Biochemist: Which surface does this antibody Fv cover on its target, a bacterial DUF4143 domain-containing protein? Here are the sequences, numbered sequentially along each chain rather than by an antibody scheme.

Target: MDYASAEIDLILEFHGNEKWAIEIKHSSSPKISKGFYIASADIKPHQMFVVYSGSDQFSMGNDIKAISLMGLMHKIIEMDKD

Starting design: VH: EVQLQESGPSLVKPSQTLSLTCSVTGDSITKEDWSWIRKFPGNKLEYMGYIDDDGGTTYHPSLKSRISITRDTSKNQYYLQLNSVTTEDTATYYCASYDTDVWGAGTTVTVSS VL: DIVLTQSPATLSVTPGDSVSLSCRASQSVDQQLHWYQQKSHESPRLLIKYASIRDSGIPSRFSGSGSGTDFTLSINSVETEDFGMYFCQQSEDDPDTFGGGTKLEIK

Backbone model:
């Protein structure tokens, strides 16, 4: 059974070829999977996020940010306005 | 709520294979990555390895020749096998989610003649 | 393997004291450094993730700082329930590794 372990769970594409790579975790304490790193090297996204069940937004190092689903939705809305 | 429970023998003889089971409740083991970690006498922790959501494994290099982590998705369990044990493998063994947010209670295994 | 060196090995303090625990990595782990508490007869408990982020439900007297190779866990005004072992762990490079621990004990 394999749904995104070697691939990125979600890729969002915006105008200007801006790409966001999203990893989805069920935990309140997210970690970066090896598969996400491997897939990101190929995709070369402008932003990398881990969407998790907690409410805080914070840096996980290596230019990856943890964010709630609601927080991500707000960033998507802000991107559309810009 | 996710819960983990280790089970297996508390005593194993040198040169034998140590086999442990982690029973996972509250979520499917195919949705997460799962680890084995051990704590030696003297409070030293060692990350032994993990099995990812597609069944791939990563092992500590010092254990790679004798460790195996497997799973049975129908039983929602994952397993540790450690071959050719010595007294230096005496430790408390923990199963844990890969992100180490959830830990089992641990099971102490003594390797002794 | 990335070696994490924790110091001191033991801290003896009185409740109410403030303390700092050190963890140094043999090579950069960026912010991929996490802190655990383990009390007697309990499983480890995650305190701080990614160097400085408290896990859910962790009291504000615990804080973490650092990046790269030098990291600090601070406990402001130690309480009696804080005595036990503290470990750092890195997740930057496989295999994940742990420090040797610092024992926080009552003086």
């Amino acid at each position: 059974m394999d749904y995104a372990s070697a691939e990125i769970d979600l890729i969002l594409e915006f105008h200007g070829n801006e790409k966001w790579a999203i990893e989805i975790k069920h935990s309140s304490s997210p970690k970066i999977s090896k598969g996400f790193y491997i897939a990101s090297a190929d995709i070369k996204p402008h932003q990398m996020f881990v969407v998790y069940s907690g409410s805080d937004q914070f840096s996980m190092g290596n230019d990856i940010k943890a964010i709630s689903l609601m927080g991500l939705m707000h960033k998507i809305i802000e991107m559309d306005k810009d | 709520e996710v819960q983990l429970q280790e089970s297996g023998p508390s005593l194993v003889k040198p040169s034998q294979t140590l086999s442990l089971t982690c029973s996972v409740t509250g979520d499917s083991i195919t949705k997460e990555d799962w680890s084995w970690i051990r704590k030696f006498p003297g409070n030293k922790l060692e990350y032994m390895g993990y099995i990812d959501d597609d069944g791939g494994t990563t092992y500590h290099p010092s254990l790679k020749s004798r460790i195996s982590i497997t799973r049975d998705t129908s039983k929602n369990q994952y397993y540790l096998q450690l071959n050719s044990v010595t007294t230096e493998d005496t430790a408390t063994y923990y199963c844990a989610s890969y992100d180490t947010d959830v830990w089992g209670a641990g099971t102490t295994v003594t390797v002794s003649s | 393997d990335i070696v994490l060196t924790q110091s001191p090995a033991t801290l003896s303090v009185t409740p109410g004291d403030s303390v700092s625990l050190s963890c140094r990595a043999s090579q950069s782990v960026d912010q991929q450094l996490h802190w655990y508490q383990q009390k007697s007869h309990e499983s480890p408990r995650l305190l701080i993730k990614y160097a400085s982020i408290r896990d859910s439900g962790i009291p504000s007297r615990f804080s973490g700082s650092g990046s790269g190779t030098d990291f600090t866990l601070s406990i402001n005004s130690v309480e009696t329930e804080d005595f036990g072992m503290y470990f750092c762990q890195q997740s930057e490079d496989d295999p994940d590794t742990f420090g040797g621990g610092t024992k926080l004990e009552i003086k």

Structural biologist: It covers the target's serine-rich loop around Ser27 to Lys31, helical Lys34, and a strand from Phe58 to Gly61 leading into Asn62. All structures and binding effects here are computed, so they are informed guesses rather than measurements.

Biochemist: Would light-chain Tyr50Arg bind any differently from the starting design?

Structural biologist: Yes, far more weakly, by prediction. The tyrosine hydrogen-bonds to the target's Pro30 backbone and packs against Phe58 and Met60. Arginine yields no reliable pose; a flexible, charged side chain probably suits that hydrophobic patch poorly.

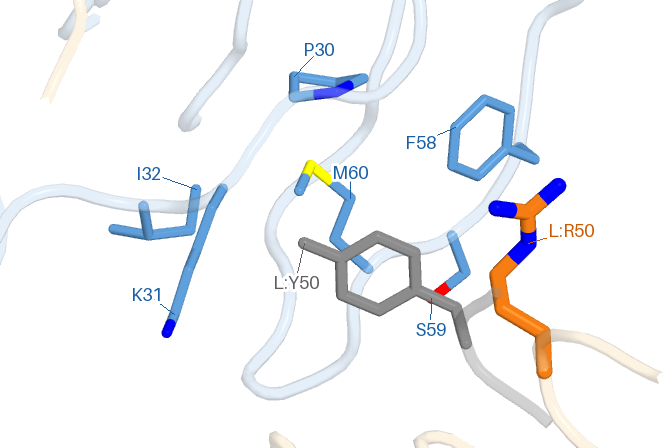
Light-chain Tyr50Arg near target Pro30, Phe58 and Met60, with the old side chain gray, the new one orange and target residues blue. Here and below, any dashes link polar atoms that lie close in one sampled model; the text follows the consensus of the predictions, so the two can differ.

Biochemist: Tell me whether light-chain Gln32Met affects binding.

Structural biologist: It seems to: predicted binding weakens sharply. Glutamine hydrogen-bonds to the target's Met60 backbone, which methionine's side chain cannot replicate. That may be the cause, though the new pose is too uncertain to interpret.

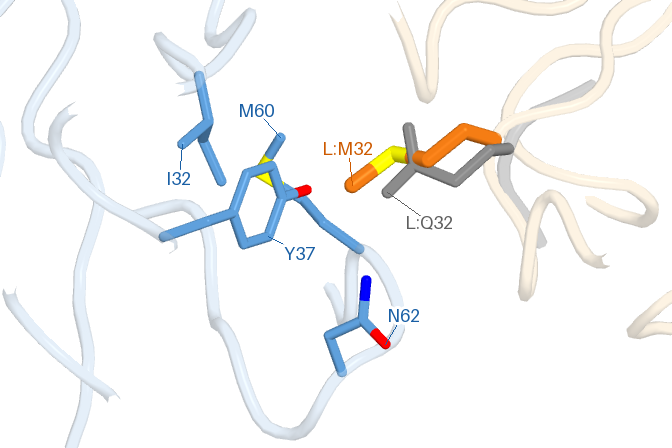
Light-chain Gln32Met near target Tyr37 and Met60.

Biochemist: Up, down or flat for heavy-chain Asp99Leu?

Structural biologist: Up in the prediction, making it the running best. This CDR-H3 aspartate hydrogen-bonds to target Ser27 and packs against Ser29 and Lys31; leucine only grazes Ser29. The pose shifts, letting heavy-chain Glu32 bond to target Ser28 and heavy-chain Tyr50 meet target Lys31, while some light-chain contacts lapse. Removing a partly buried charge may be what helps.

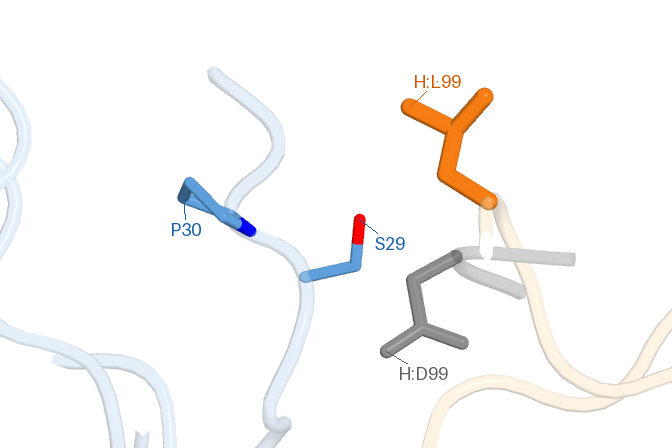
Heavy-chain Asp99Leu near target Ser29 and Pro30, with the old binder overlaid on the new pose.

Biochemist: Which binds more tightly, heavy-chain Tyr98Ala or the running best?

Structural biologist: Neither; the predictions look equivalent, so tyrosine stays. Alanine loses the hydrogen bond to target Lys31 but still packs there. The pose moves again, and heavy-chain Leu99 settles against target Ser29 and Pro30, perhaps compensating.

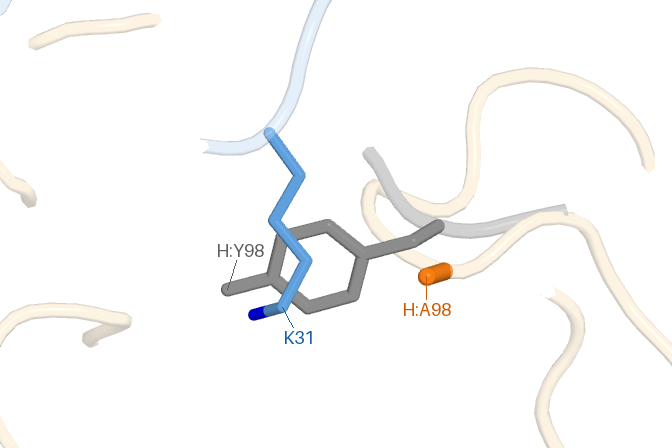
Heavy-chain Tyr98Ala near target Lys31, with the old binder overlaid on the new pose.

Biochemist: Would heavy-chain Lys31Leu, light-chain Gln31Leu and light-chain Glu92Gln together change binding?

Structural biologist: Yes, it is predicted to strengthen, and all are kept. Heavy-chain Leu31 rests against target His26, which the lysine only brushed. Light-chain Leu31 trades hydrogen bonds for packing against target Ser59 and Gly61, while light-chain Gln92 preserves the bond to target Asn62 without a charge. More nonpolar contact may help, but no single mutation can take the credit.

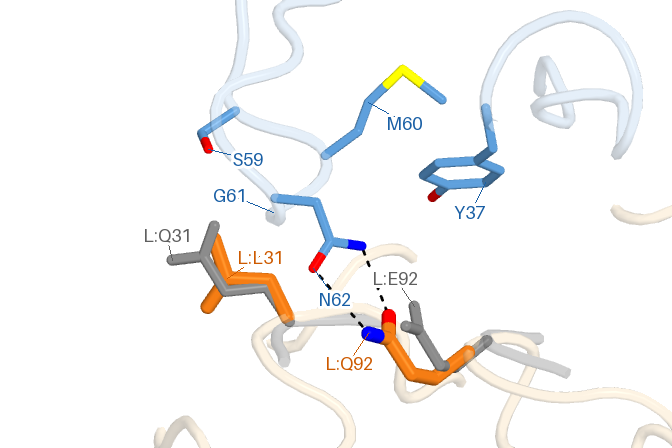
Light-chain Gln31Leu and Glu92Gln near target Ser59, Gly61 and Asn62.

Biochemist: Does heavy-chain Tyr98Ala affect binding in this background?

Structural biologist: It seems to: predicted binding improves, and alanine is carried forward. Again the hydrogen bond to target Lys31 goes while packing remains. Now heavy-chain Glu32 reaches target His26, and light-chain Asp55 regains a bond to target Ser29. A mutation's value apparently depends on its surroundings.

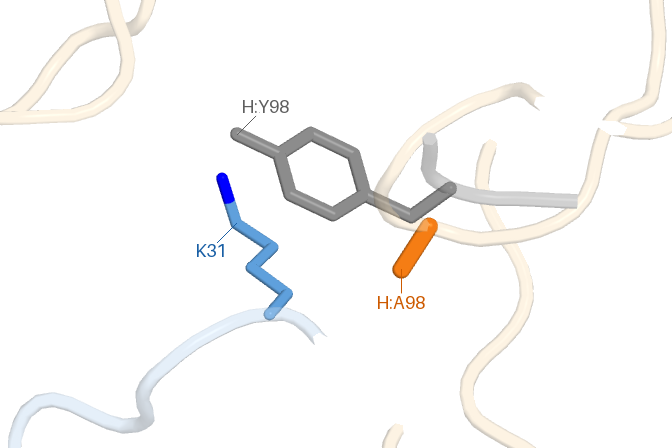
Heavy-chain Tyr98Ala beside target Lys31.

Biochemist: Up, down or flat for heavy-chain Leu99Ile?

Structural biologist: Flat, as modelled, so leucine stays. Both pack against target Ser29 and Lys31; isoleucine loses Pro30 but adds a backbone-to-backbone hydrogen bond with Ser29. Either hydrophobic shape seems to fit.

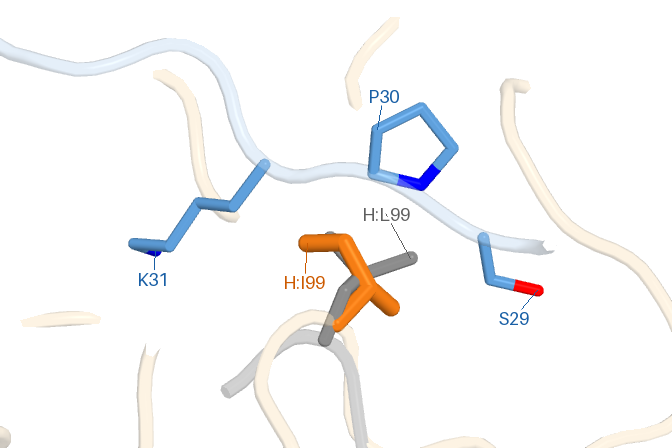
Heavy-chain Leu99Ile near target Ser29, Pro30 and Lys31.

Biochemist: Compare heavy-chain Thr100Gly with the running best: which binds more tightly?

Structural biologist: The variant is predicted to, and it takes over. Neither residue touches the target consistently, and heavy-chain Glu32 even loses its packing against target His26, so contacts don't explain the gain. Glycine might let CDR-H3 bend more comfortably.

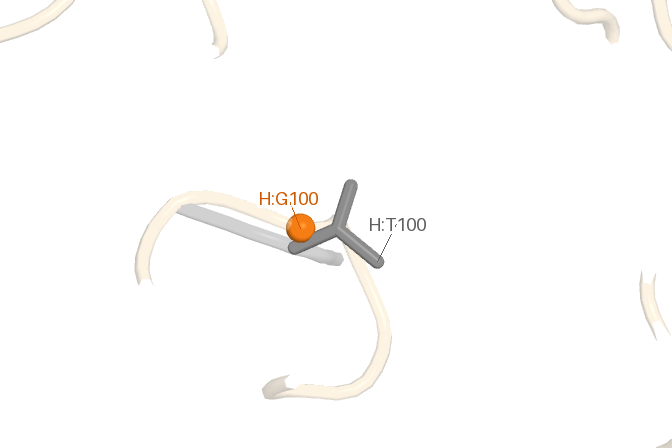
Heavy-chain Thr100Gly, with no target residue close enough to draw.

Biochemist: Would heavy-chain Leu99Asp, restoring the original residue, make a difference?

Structural biologist: Yes, predicted binding is much weaker, so leucine remains. Aspartate keeps the packing against target Ser29 and adds hydrogen bonds to Ser27 and the Ser29 backbone. However, heavy-chain Ala98, heavy-chain Asp101 and light-chain Asp55 all lose target contacts. The new bonds probably cannot repay the cost of a charge here.

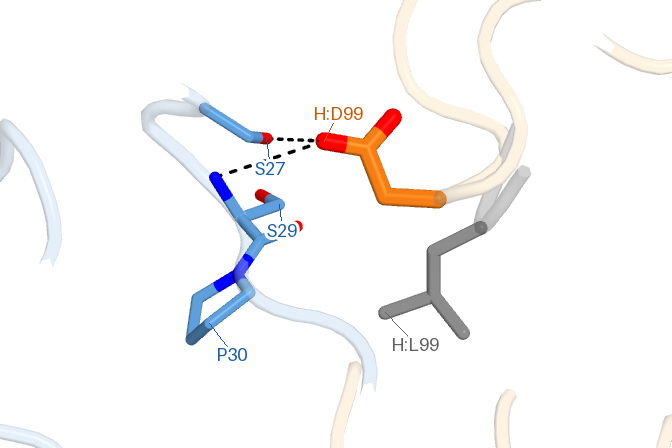
Heavy-chain Leu99Asp near target Ser27, Ser29 and Pro30.

Biochemist: Tell me whether light-chain Asp94Glu affects binding.

Structural biologist: It doesn't appear to in the prediction, and aspartate stays. Either CDR-L3 acid forms a salt bridge with target Lys34, whose flexibility presumably accommodates the extra length.

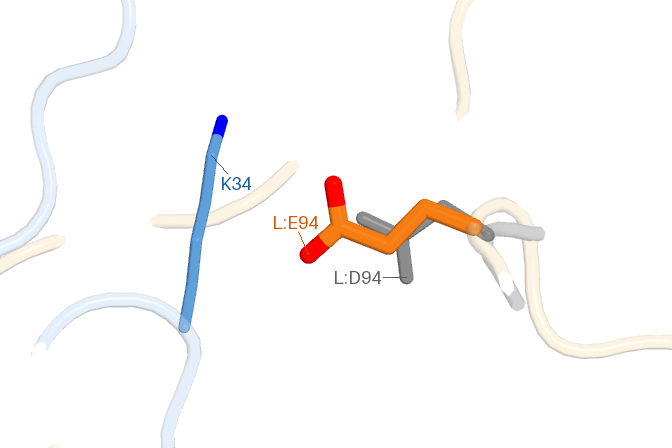
Light-chain Asp94Glu beside target Lys34.

Biochemist: Up, down or flat for light-chain Tyr50Val?

Structural biologist: Far down, by prediction, so it is dropped. Valine still packs against target Phe58 and Met60 but loses the bond to the Pro30 backbone, and light-chain Gln32 loses one to target Tyr37. Taken with the arginine result, this suggests the site needs both tyrosine's ring and its hydroxyl.

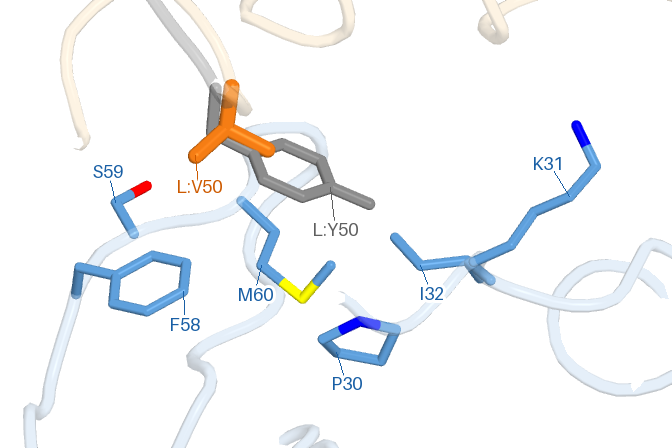
Light-chain Tyr50Val near target Pro30, Phe58 and Met60.

Biochemist: Which binds more tightly, light-chain Asp96Glu or the running best?

Structural biologist: Neither is predicted to have the edge, so aspartate stays. The salt bridge to target Lys31 survives, suggesting that side-chain length is negotiable here too.

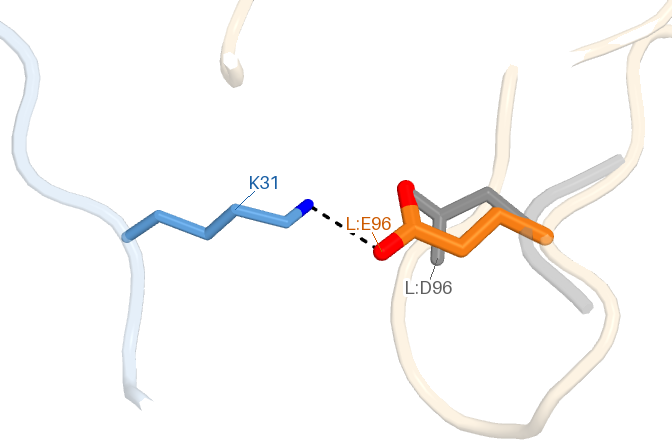
Light-chain Asp96Glu beside target Lys31.

Biochemist: Would heavy-chain Asp53Ser bind any differently?

Structural biologist: Essentially no differently, as computed, and it isn't kept. This CDR-H2 aspartate only skims target Ile24 and Lys25, and serine makes no lasting contact. The position looks peripheral.

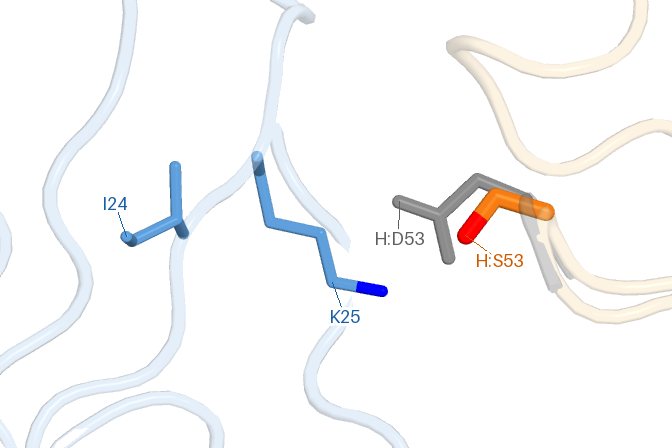
Heavy-chain Asp53Ser near target Ile24 and Lys25.

Biochemist: Does light-chain Asp55Asn affect binding?

Structural biologist: Not appreciably in the prediction, so the running best stands. Asparagine retains the hydrogen bond to target Ser29, and heavy-chain Asp101 gains bonds to target Ser28 and Ser29. A serine hydroxyl can pair with an amide or an acid, so the charge seems dispensable.

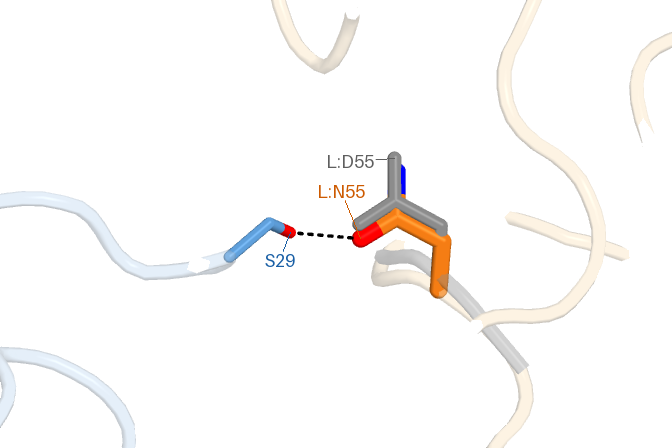
Light-chain Asp55Asn beside target Ser29.

Biochemist: Up, down or flat for heavy-chain Leu99Arg?

Structural biologist: Predicted binding goes steeply down, and leucine stays. Arginine packs against target Ser27 as well as Ser29, but heavy-chain Asp101 loses its packing, and light-chain Gln32 and Lys49 lose hydrogen bonds to target Tyr37 and Ser28. Considering aspartate too, either charge seems to unsettle this site.

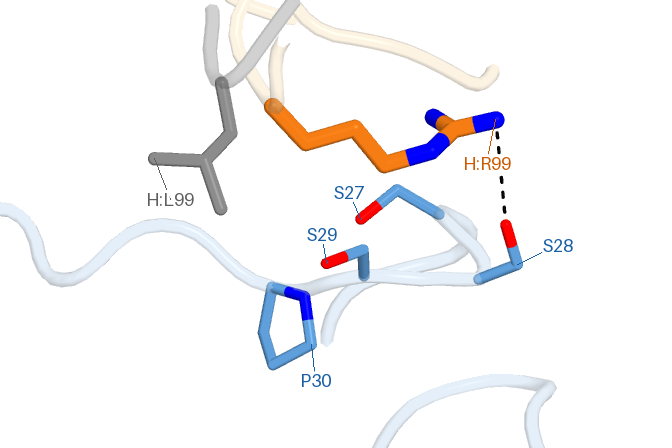
Heavy-chain Leu99Arg along target Ser27 to Pro30.

Biochemist: Compare light-chain Gln92Trp with the running best: which binds more tightly?

Structural biologist: The running best, according to the prediction. Tryptophan replaces the hydrogen bond to target Asn62 with packing, and light-chain Asp30 stops packing against that asparagine. A bulky ring probably serves this polar spot less well than an amide.

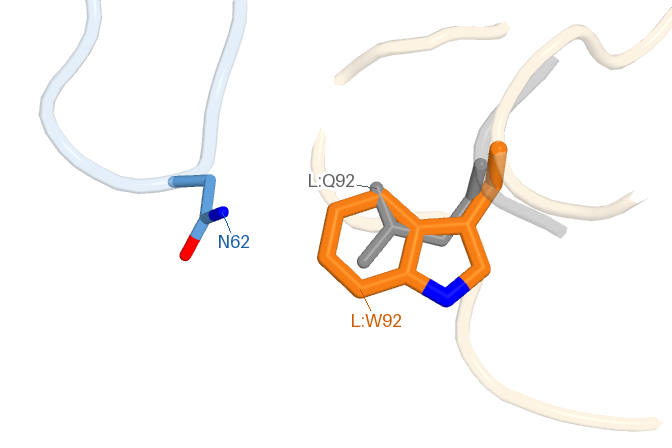
Light-chain Gln92Trp beside target Asn62.

Biochemist: Which design is best overall?

Structural biologist: The one combining heavy-chain Lys31Leu, Tyr98Ala, Asp99Leu and Thr100Gly with light-chain Gln31Leu and Glu92Gln. It is predicted to bind far better than the start, with a confidently modelled interface.

Final design: VH: EVQLQESGPSLVKPSQTLSLTCSVTGDSITLEDWSWIRKFPGNKLEYMGYIDDDGGTTYHPSLKSRISITRDTSKNQYYLQLNSVTTEDTATYYCASALGDVWGAGTTVTVSS VL: DIVLTQSPATLSVTPGDSVSLSCRASQSVDLQLHWYQQKSHESPRLLIKYASIRDSGIPSRFSGSGSGTDFTLSINSVETEDFGMYFCQQSQDDPDTFGGGTKLEIK

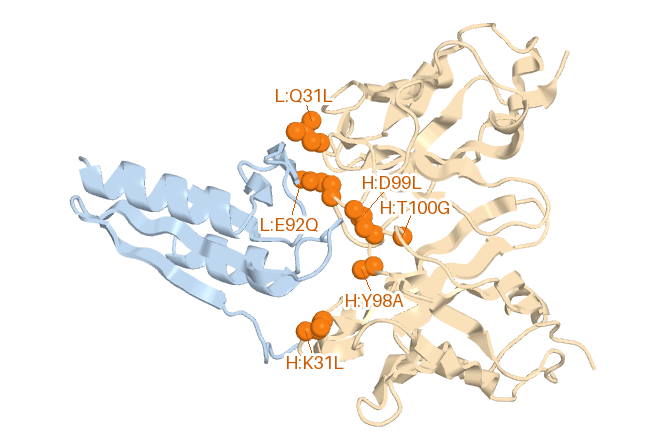
The final complex, with the target pale blue, the binder pale orange and side chains that differ from the start as orange spheres.

Biochemist: What does this target want from a binder?

Structural biologist: The predictions favor light-chain Tyr50 spanning the target's Pro30 backbone and Phe58–Met60 patch, light-chain Gln32 bonding to target Met60 and Tyr37, and a hydrogen-bond partner at light-chain 92 for target Asn62. Either acid serves at light-chain 94 and 96, opposite target Lys34 and Lys31, and aspartate or asparagine at light-chain 55, opposite target Ser29.

In CDR-H3, they favor leucine or isoleucine at 99, glycine at 100 and, depending on background, alanine at 98. Leucines at position 31 of both chains are supported only as a package with light-chain Gln92. They argue against a charge at heavy-chain 99, tryptophan at light-chain 92, and mutations that sacrifice the backbone-directed hydrogen bonds of light-chain Tyr50 and Gln32.